The binder covers an acidic stretch of helix and loop on Protein 4.1, with hydrophobic side chains among the charges and a neighbouring patch at its edge. It is a nanobody, numbered sequentially along the chain rather than by an antibody scheme.

Target: MFLSGGPWDFTFNVKFYPPDPAQLTEDITRYYLCLQLRQDILTGRLPCSFATLALLGSYTVQSELGDYDPDLHGPDYITEFKLAPNQTKELEEKVVELHKTYRSMTPAQADLEFLENAKKLSMYGVDLHQAKDLEGVDITLGVCSSGLLVYKDKLRINRFPWPKVLKISYKRSSFFIKIRPGEVRSSCL

Starting nanobody: EVQLVESGGGLVRAGGSLRLSCAASLRSSSLEIILMGWFRQDPGKEREFVAAISRSGRYISYPDSVKGRFTISKDNARNAVYLQMNNLKPEDTAVYYCAVKVYIYTAELQKTYWGQGTQVTVSS

The two are predicted to dock like this:
């Protein structure tokens, strides 16, 4: 259905975020999932702490290069990788420190370790969209397999399972979402 | 378990070009190539890193001494790696070695295999 009368252009992109990547049957599928998540990290769609960025980055370089070996991949290898939206020298040094600790981890195992850590992130599998509430206050909508999330500043989250979402409609460039009564209703909307 | 065959070396005048080739023969299906590269060595000096490329091709690296003049490439179907050397200088004279890092699944370890080397001589 086309939305009319506004700057809203709604494109539906299906992203794949399995809850348990270890259950996938093929290493190549996990590899492509890692590539997707790395892009999500770079664009800021998947927020990570410094420690998590370093850990995930270390598995990225281990997957691509194998064990740390500066005589083989070059001594200044880390600058060739894009690992974070704000890739500081401190982050790069931590990634190299962690990379040095891995012993004979295969590319497939490094990809699995990446995914096992990434899947624990609160925003894993959440597709974020900027929006406003009825009062014009900035909010963020999160679309995931289990439902719709609403964010209003860092400390407030509402969650509506898909069965509770009865209707999506628009009026004058605004979206309206009707929630099923009699379940956990958003008292925070 | 891995044999490397290098070719393409020779004598060339300064400013000229050469293309080195290295084909890896993997004896067993329990071997997986991770990283391929080129190194060079003058007599009495340490082996110098020249270029590396990952199996995926997403990682490529050169030292400043050859960046912009040398290009590494690969052919995964043939387990081959290539070095295109342009604008050659006398200081590029060396024995060039192919190297391949392999994961050995049956032994659960990584190992680097080296070629025999091919001589590159750049005359002024």
């Amino acid at each position: 259905m086309f939305l009319s009368g506004g700057p809203w252009d709604f494109t539906f992109n299906v992203k794949f975020y399995p809850p348990d990547p270890a259950q996938l049957t093929e290493d190549i599928t996990r590899y492509y999932l890692c590539l997707q998540l790395r892009q999500d990290i770079l664009t800021g769609r998947l927020p990570c702490s410094f420690a998590t960025l370093a850990l995930l980055g270390s598995y990225t370089v281990q997957s691509e290069l194998g064990d740390y070996d500066p005589d083989l991949h070059g001594p200044d290898y880390i600058t060739e990788f894009k690992l974070a939206p704000n890739q500081t020298k401190e982050l790069e040094e931590k990634v190299v420190e962690l990379h040095k600790t891995y012993r004979s981890m295969t590319p497939a195992q490094a990809d699995l370790e990446f995914l096992e850590n990434a899947k624990k992130l609160s925003m894993y599998g959440v597709d974020l969209h900027q929006a406003k509430d009825l009062e014009g206050v900035d909010i963020t909508l999160g679309v995931c397999s289990s439902g719709l999330l609403v964010y209003k500043d860092k400390l407030r989250i509402n969650r509506f399972p898909w069965p509770k979402v009865l209707k999506i409609s628009y009026k004058r460039s605004s979206f309206f979402i009707k929630i099923r009564p009699g379940e956990v209703r958003s008292s925070c909307l | 378990e891995v044999q490397l065959v290098e070719s393409g070396g020779g004598l060339v005048r300064a400013g000229g070009s050469l293309r080195l080739s290295c084909a890896a023969s993997l004896r067993s299906s329990s071997l997986e190539i991770i990283l391929m590269g080129w190194f060079r060595q003058d007599p009495g000096k340490e082996r110098e890193f020249v270029a590396a490329i990952s199996r995926s091709g997403r990682y490529i690296s050169y030292p400043d001494s050859v960046k912009g003049r040398f290009t590494i490439s690969k052919d995964n179907a043939r387990n081959a790696v290539y070095l295109q050397m342009n604008n050659l200088k006398p200081e590029d004279t060396a024995v060039y070695y192919c190297a391949v890092k392999v994961y050995i699944y049956t032994a659960e370890l990584q190992k680097t295999y080296w070629g025999q080397g091919t001589q590159v001589t750049v005359s002024s």

Every structure here, and every gain, loss or tie, is computed rather than measured. Each candidate makes two edits to the incumbent, the best design so far, so neither edit is tested alone.

## Candidate 1

The edits are L to F at position 35 in CDR1 and S to V at position 56 in CDR2. The leucine rests on target L72 and H73, and the serine hydrogen-bonds to target E64.

The candidate scores far below the starting design, which stays. No reliable pose emerges. Valine cannot replace the hydroxyl's bond and phenylalanine needs more room, so either could be responsible.

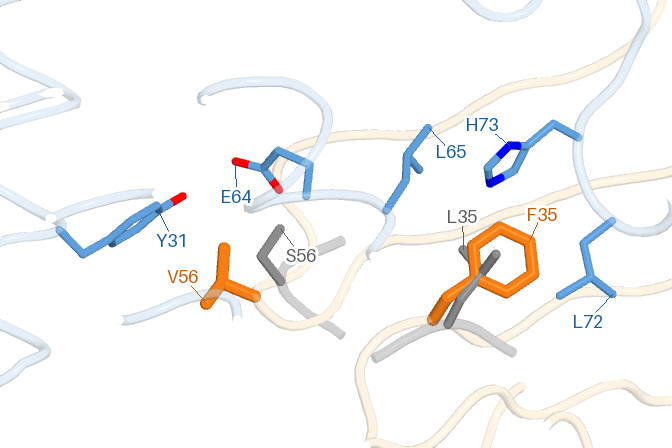
L to F at 35 and S to V at 56 near target E64, L72 and H73, with old side chains gray, new ones orange and target residues blue. Each close-up shows one of several predicted models, with close polar atoms joined by dashes; the text goes by what most predictions agree on, which may be fewer bonds.

## Candidate 2

Next come Y to G at position 59 and S to K at position 61, both in CDR2. The tyrosine lies against target E64, E80 and F81, while the serine only grazes target H73.

This one scores level with the incumbent and is not kept. Glycine hardly reaches F81, but lysine forms a salt bridge with E80 and bonds to the backbone of target D76. The new polar contacts may offset the lost ring.

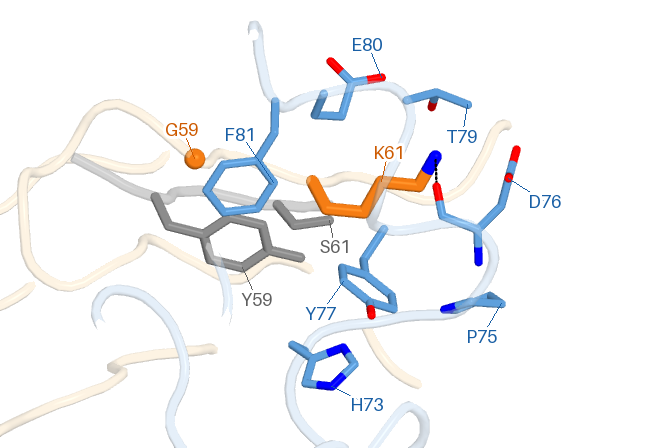
Y to G at 59 and S to K at 61, with target D76, E80 and F81.

## Candidate 3

Here we have R to S at position 58 in CDR2 and Q to E at position 110 in CDR3. The arginine touches the target's L35. The glutamine packs against target G66 and D67, bonding to D67's backbone and side chain.

The pair scores above the incumbent and replaces it. Serine makes little contact, and glutamate keeps the backbone bond but brings a like charge near D67, so these contacts don't explain the gain. Repositioning may help: binder E32 now meets target P107 and binder S56 meets target Y31, although binder Y59 leaves E64.

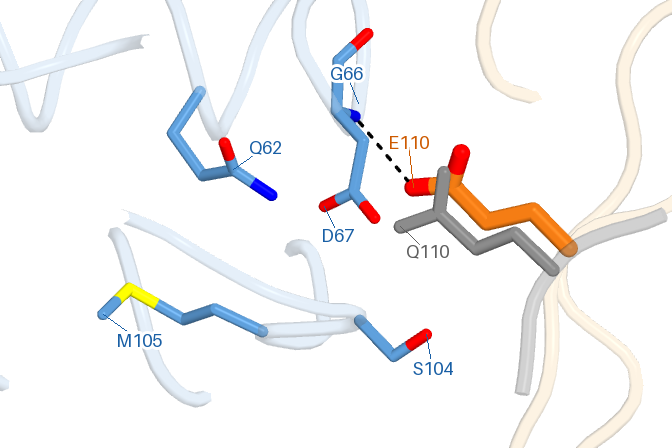
Q to E at 110, with target G66 and D67.

## Candidate 4

The edits are S to N at position 61 and, in CDR3, Y to H at position 105. The serine brushes target H73 and E80, and the tyrosine leans on target T106.

Scoring above the incumbent, this candidate carries both edits forward. Asparagine bonds to the H73 backbone and packs against E80, while histidine has no lasting contact. The amide's longer reach plausibly helps, and the tyrosine's contact looks dispensable.

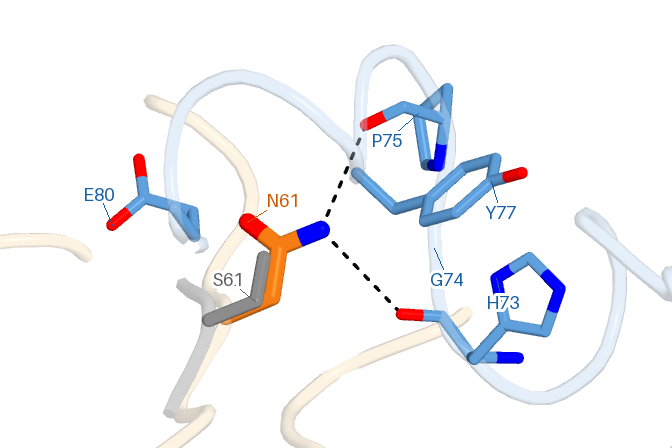
S to N at 61, with target H73 and E80.

## Candidate 5

This pairs I to F at position 34 in CDR1 with L to F at position 35. The isoleucine sits against target L65, G66 and P107, and the leucine against target L72 and H73.

It scores below the incumbent. Both rings keep those partners, and F34 adds target T106. The contacts show no obvious defect, though two adjacent rings may fit less comfortably than aliphatic chains.

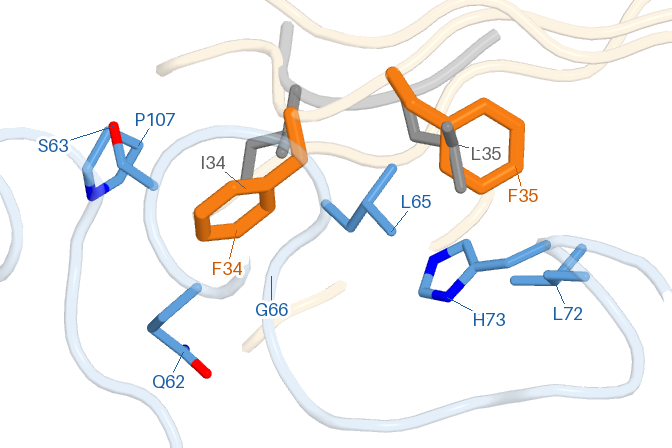
I to F at 34 and L to F at 35, with target L65, L72, H73 and P107.

## Candidate 6

The candidate makes Y to L at position 59 and N to W at position 61. The tyrosine now spans target L65, H73, Y77, E80 and F81. Both it and the asparagine bond to the H73 backbone, and the asparagine also touches E80.

The result is far below the incumbent. Leucine reaches only target E64 and F81, while tryptophan keeps asparagine's contacts and adds L65. Since glycine at 59 was tolerated in candidate 2, losing the ring may not be the whole story; tryptophan's bulk could contribute.

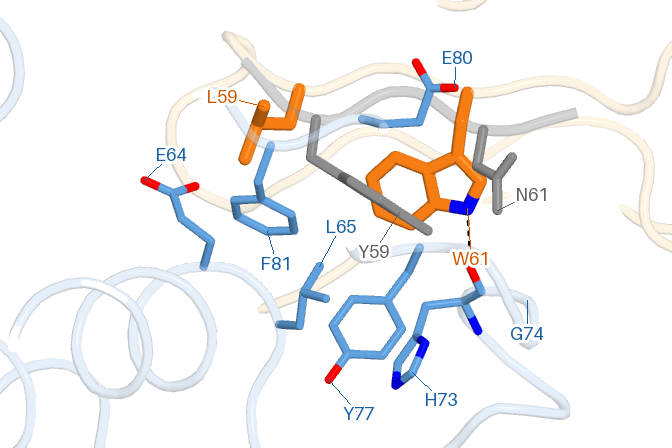
Y to L at 59 and N to W at 61, with target L65, H73, E80 and F81.

## Candidate 7

L to F at position 35 comes with R to K at position 55 in CDR2. The leucine contacts target L72 and H73. The arginine packs against target Y31, E64 and P107, hydrogen-bonds to S63 and E64, and forms a salt bridge with D111.

This scores below the incumbent. Phenylalanine adds target L65, but lysine holds no steady contact. Binder S58 gains a bond to E64 as binder S56 loses one. Charge alone apparently cannot replace arginine's branched hydrogen-bonding group here, though F35 may share the blame.

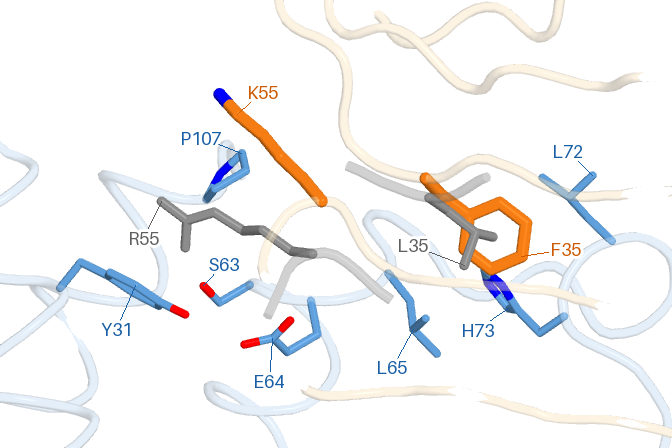
R to K at 55 and L to F at 35, with target Y31, S63, E64 and L72.

## Candidate 8

The edits are S to N at position 58 and N to V at position 61. The serine skims target E64, while the asparagine bonds to the target's H73 backbone and touches E80.

The candidate scores about even, so the incumbent stays. N58 makes no lasting contact, and valine packs against target Y77 and E80. Binder Y59 shifts toward E64, and binder F49 gains target L72. New packing seems to compensate for lost hydrogen bonds.

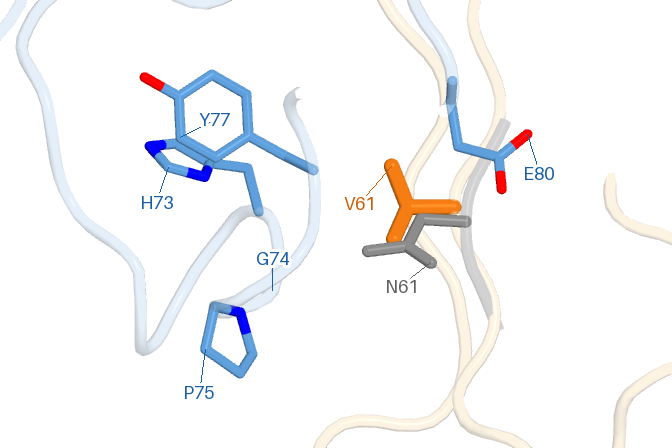
N to V at 61, with target H73, Y77 and E80.

## Candidate 9

Now it is I to V at position 60 in CDR2 and K to H at position 101 in CDR3. The isoleucine scarcely meets target E80. The lysine bonds to the backbones of target L65 and D67 and lies against L72.

The incumbent scores above this candidate. Valine remains peripheral, while histidine keeps L72 but loses both bonds, and binder T112 also leaves L72. Histidine, shorter and mostly neutral, probably cannot reach the backbone oxygens as lysine does.

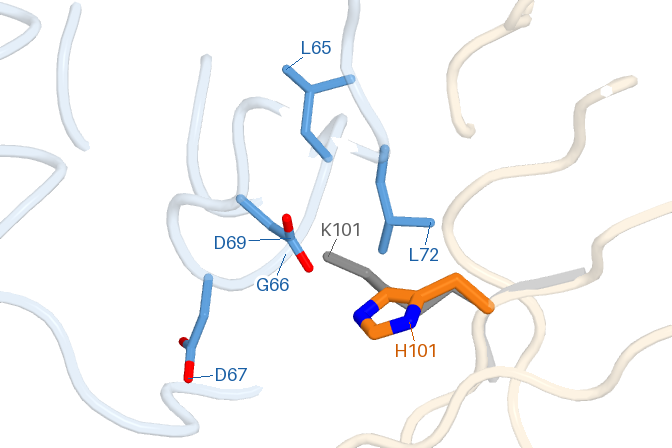
K to H at 101, with target L65, D67 and L72.

## Candidate 10

Both edits fall in CDR3: K to G at position 101 and Y to D at position 103. The lysine holds the target's backbone at L65 and D67, and the tyrosine rests on target T106.

The design scores far below the incumbent, with no dependable pose. Glycine removes the lysine's bonding group, and aspartate trades a ring for negative charge near an acidic surface. Both are plausible costs.

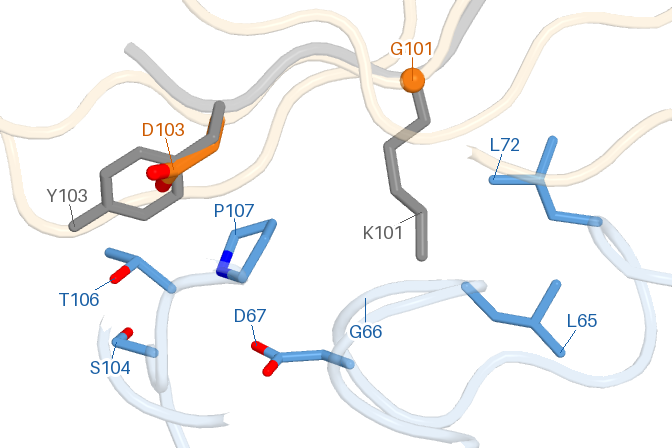
K to G at 101 and Y to D at 103, with target L65, D67 and T106.

## Candidate 11

This combines R to W at position 55 with Y to R at position 59. The arginine links target S63, E64 and D111, and the tyrosine covers the patch around target L65, Y77 and F81.

It lands far below the incumbent and cannot be placed confidently. Tryptophan cannot make the salt bridge, and the new arginine may be a poor match for a partly hydrophobic patch.

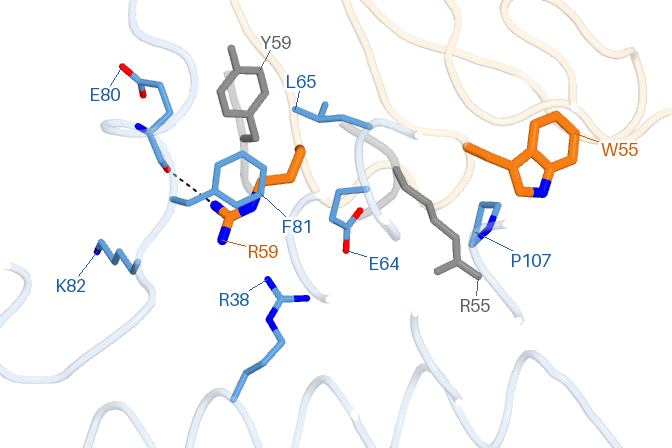
R to W at 55 and Y to R at 59, with target E64, L65 and F81.

## Candidate 12

The edits are I to H at position 34 and, in CDR2, S to V at position 54. The isoleucine contacts target L65, G66 and P107, and the serine hydrogen-bonds to target E64.

The candidate scores far below the incumbent, and its pose is uncertain. A polar ring at a nonpolar contact and a missing hydroxyl beside a carboxylate could each hurt.

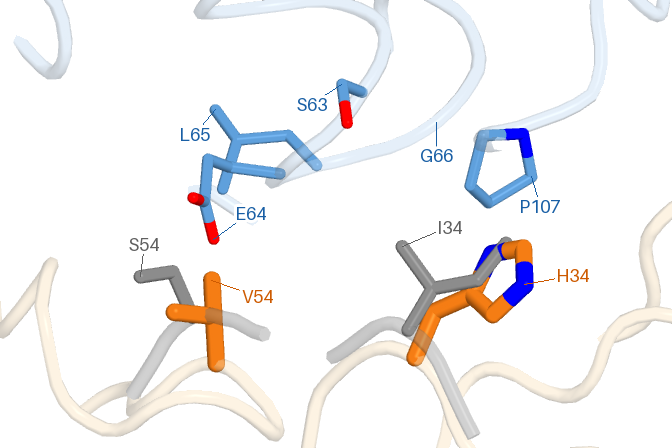
I to H at 34 and S to V at 54, with target E64, L65 and P107.

## Candidate 13

S to I at position 54 joins Y to F at position 103. The serine bonds to target E64, and the tyrosine touches target T106.

This pair also scores far below the incumbent, without a trustworthy pose. Phenylalanine preserves the ring, so suspicion falls more on isoleucine, which, like valine, puts a branched hydrocarbon where E64 had a bonding partner.

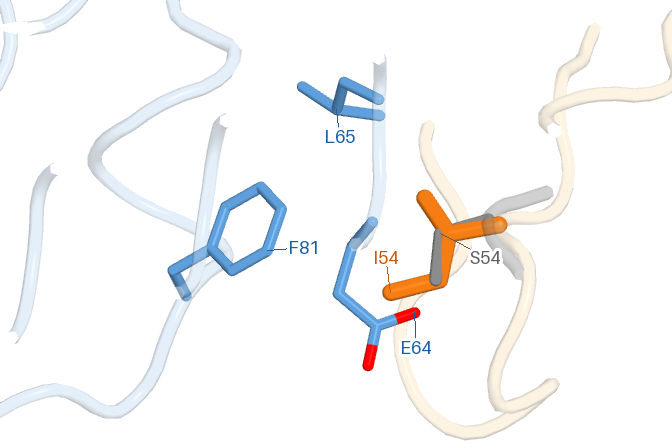
S to I at 54, with target E64, L65 and F81.

## Candidate 14

Here the edits are R to N at position 55 and N to T at position 61. The arginine engages target Y31, S63, E64, P107 and D111, and the asparagine target H73 and E80.

The score falls far below the incumbent's. N55 has no stable contact, and threonine only brushes E80. Scattered new contacts, including binder E108 to target S104, do not compensate. Since valine was tolerated at 61, losing the arginine is the likelier cause.

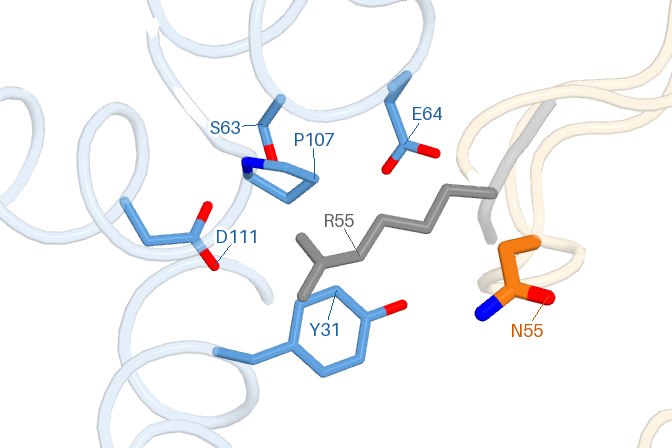
R to N at 55, with target Y31, S63, E64 and D111.

## Candidate 15

The edits are S to K at position 56 and Y to F at position 59. The serine touches target Y31 and bonds to E64. The tyrosine packs against target L65, H73, Y77, E80 and F81 and bonds to the H73 backbone.

This candidate scores above the incumbent and takes its place. Lysine keeps Y31, bonds to target S63 and forms a salt bridge with D111, taking over contacts previously made by binder R55. Phenylalanine retains the packing, gives up the H73 bond and bonds to E64 through its backbone. Position 56 may be a better site for the cation, though neither edit can be credited separately.

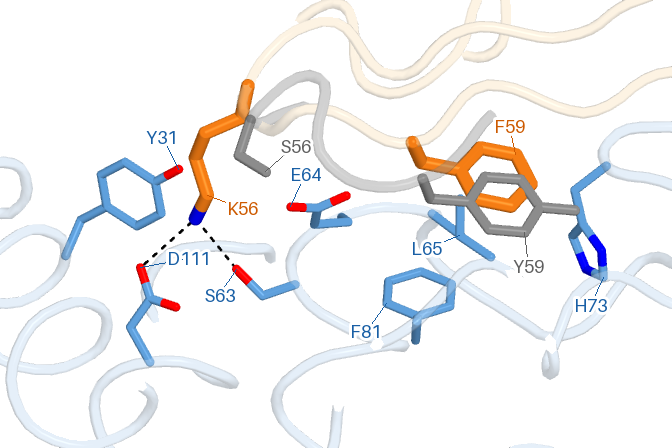
S to K at 56 and Y to F at 59, with target Y31, S63, F81 and D111.

## What the target wants

Candidate 15 is the best overall, scoring far above the start with a confidently predicted interface. It carries K56, S58, F59, N61, H105 and E110.

Final nanobody: EVQLVESGGGLVRAGGSLRLSCAASLRSSSLEIILMGWFRQDPGKEREFVAAISRKGSFINYPDSVKGRFTISKDNARNAVYLQMNNLKPEDTAVYYCAVKVYIHTAELEKTYWGQGTQVTVSS

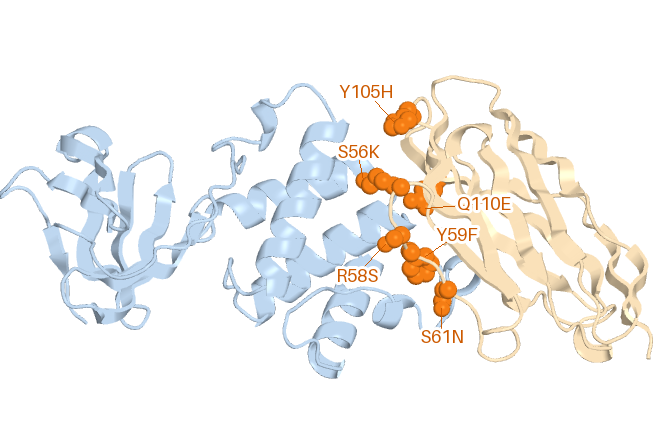
The final complex, with the target pale blue, the binder pale orange and side chains that differ from the start as orange spheres.

The predictions favor well-placed hydrogen-bond donors on the binder: a small hydroxyl at 54 for target E64, lysine at 101 for the target backbone at L65 and D67, and a cation reaching target S63 and D111. Binder R55 supplies that cation until K56 arrives, and replacing it with K56 present is untested.

For packing, they favor aliphatic residues at binder positions 34 and 35, against target L65, P107, L72 and H73, and an aromatic ring at 59 beside target Y77 and F81. Binder Y103 covers target T106, while framework F39, F49 and W114 surround target L72. Asparagine suits position 61, though lysine and valine appear in ties, and positions 58 and 105 seem to need little side-chain contact.

The predictions argue against rings at 34 or 35, branched hydrophobic residues at 54, shortening K101, and removing R55 without another cation to serve its partners, although all of this rests on paired edits.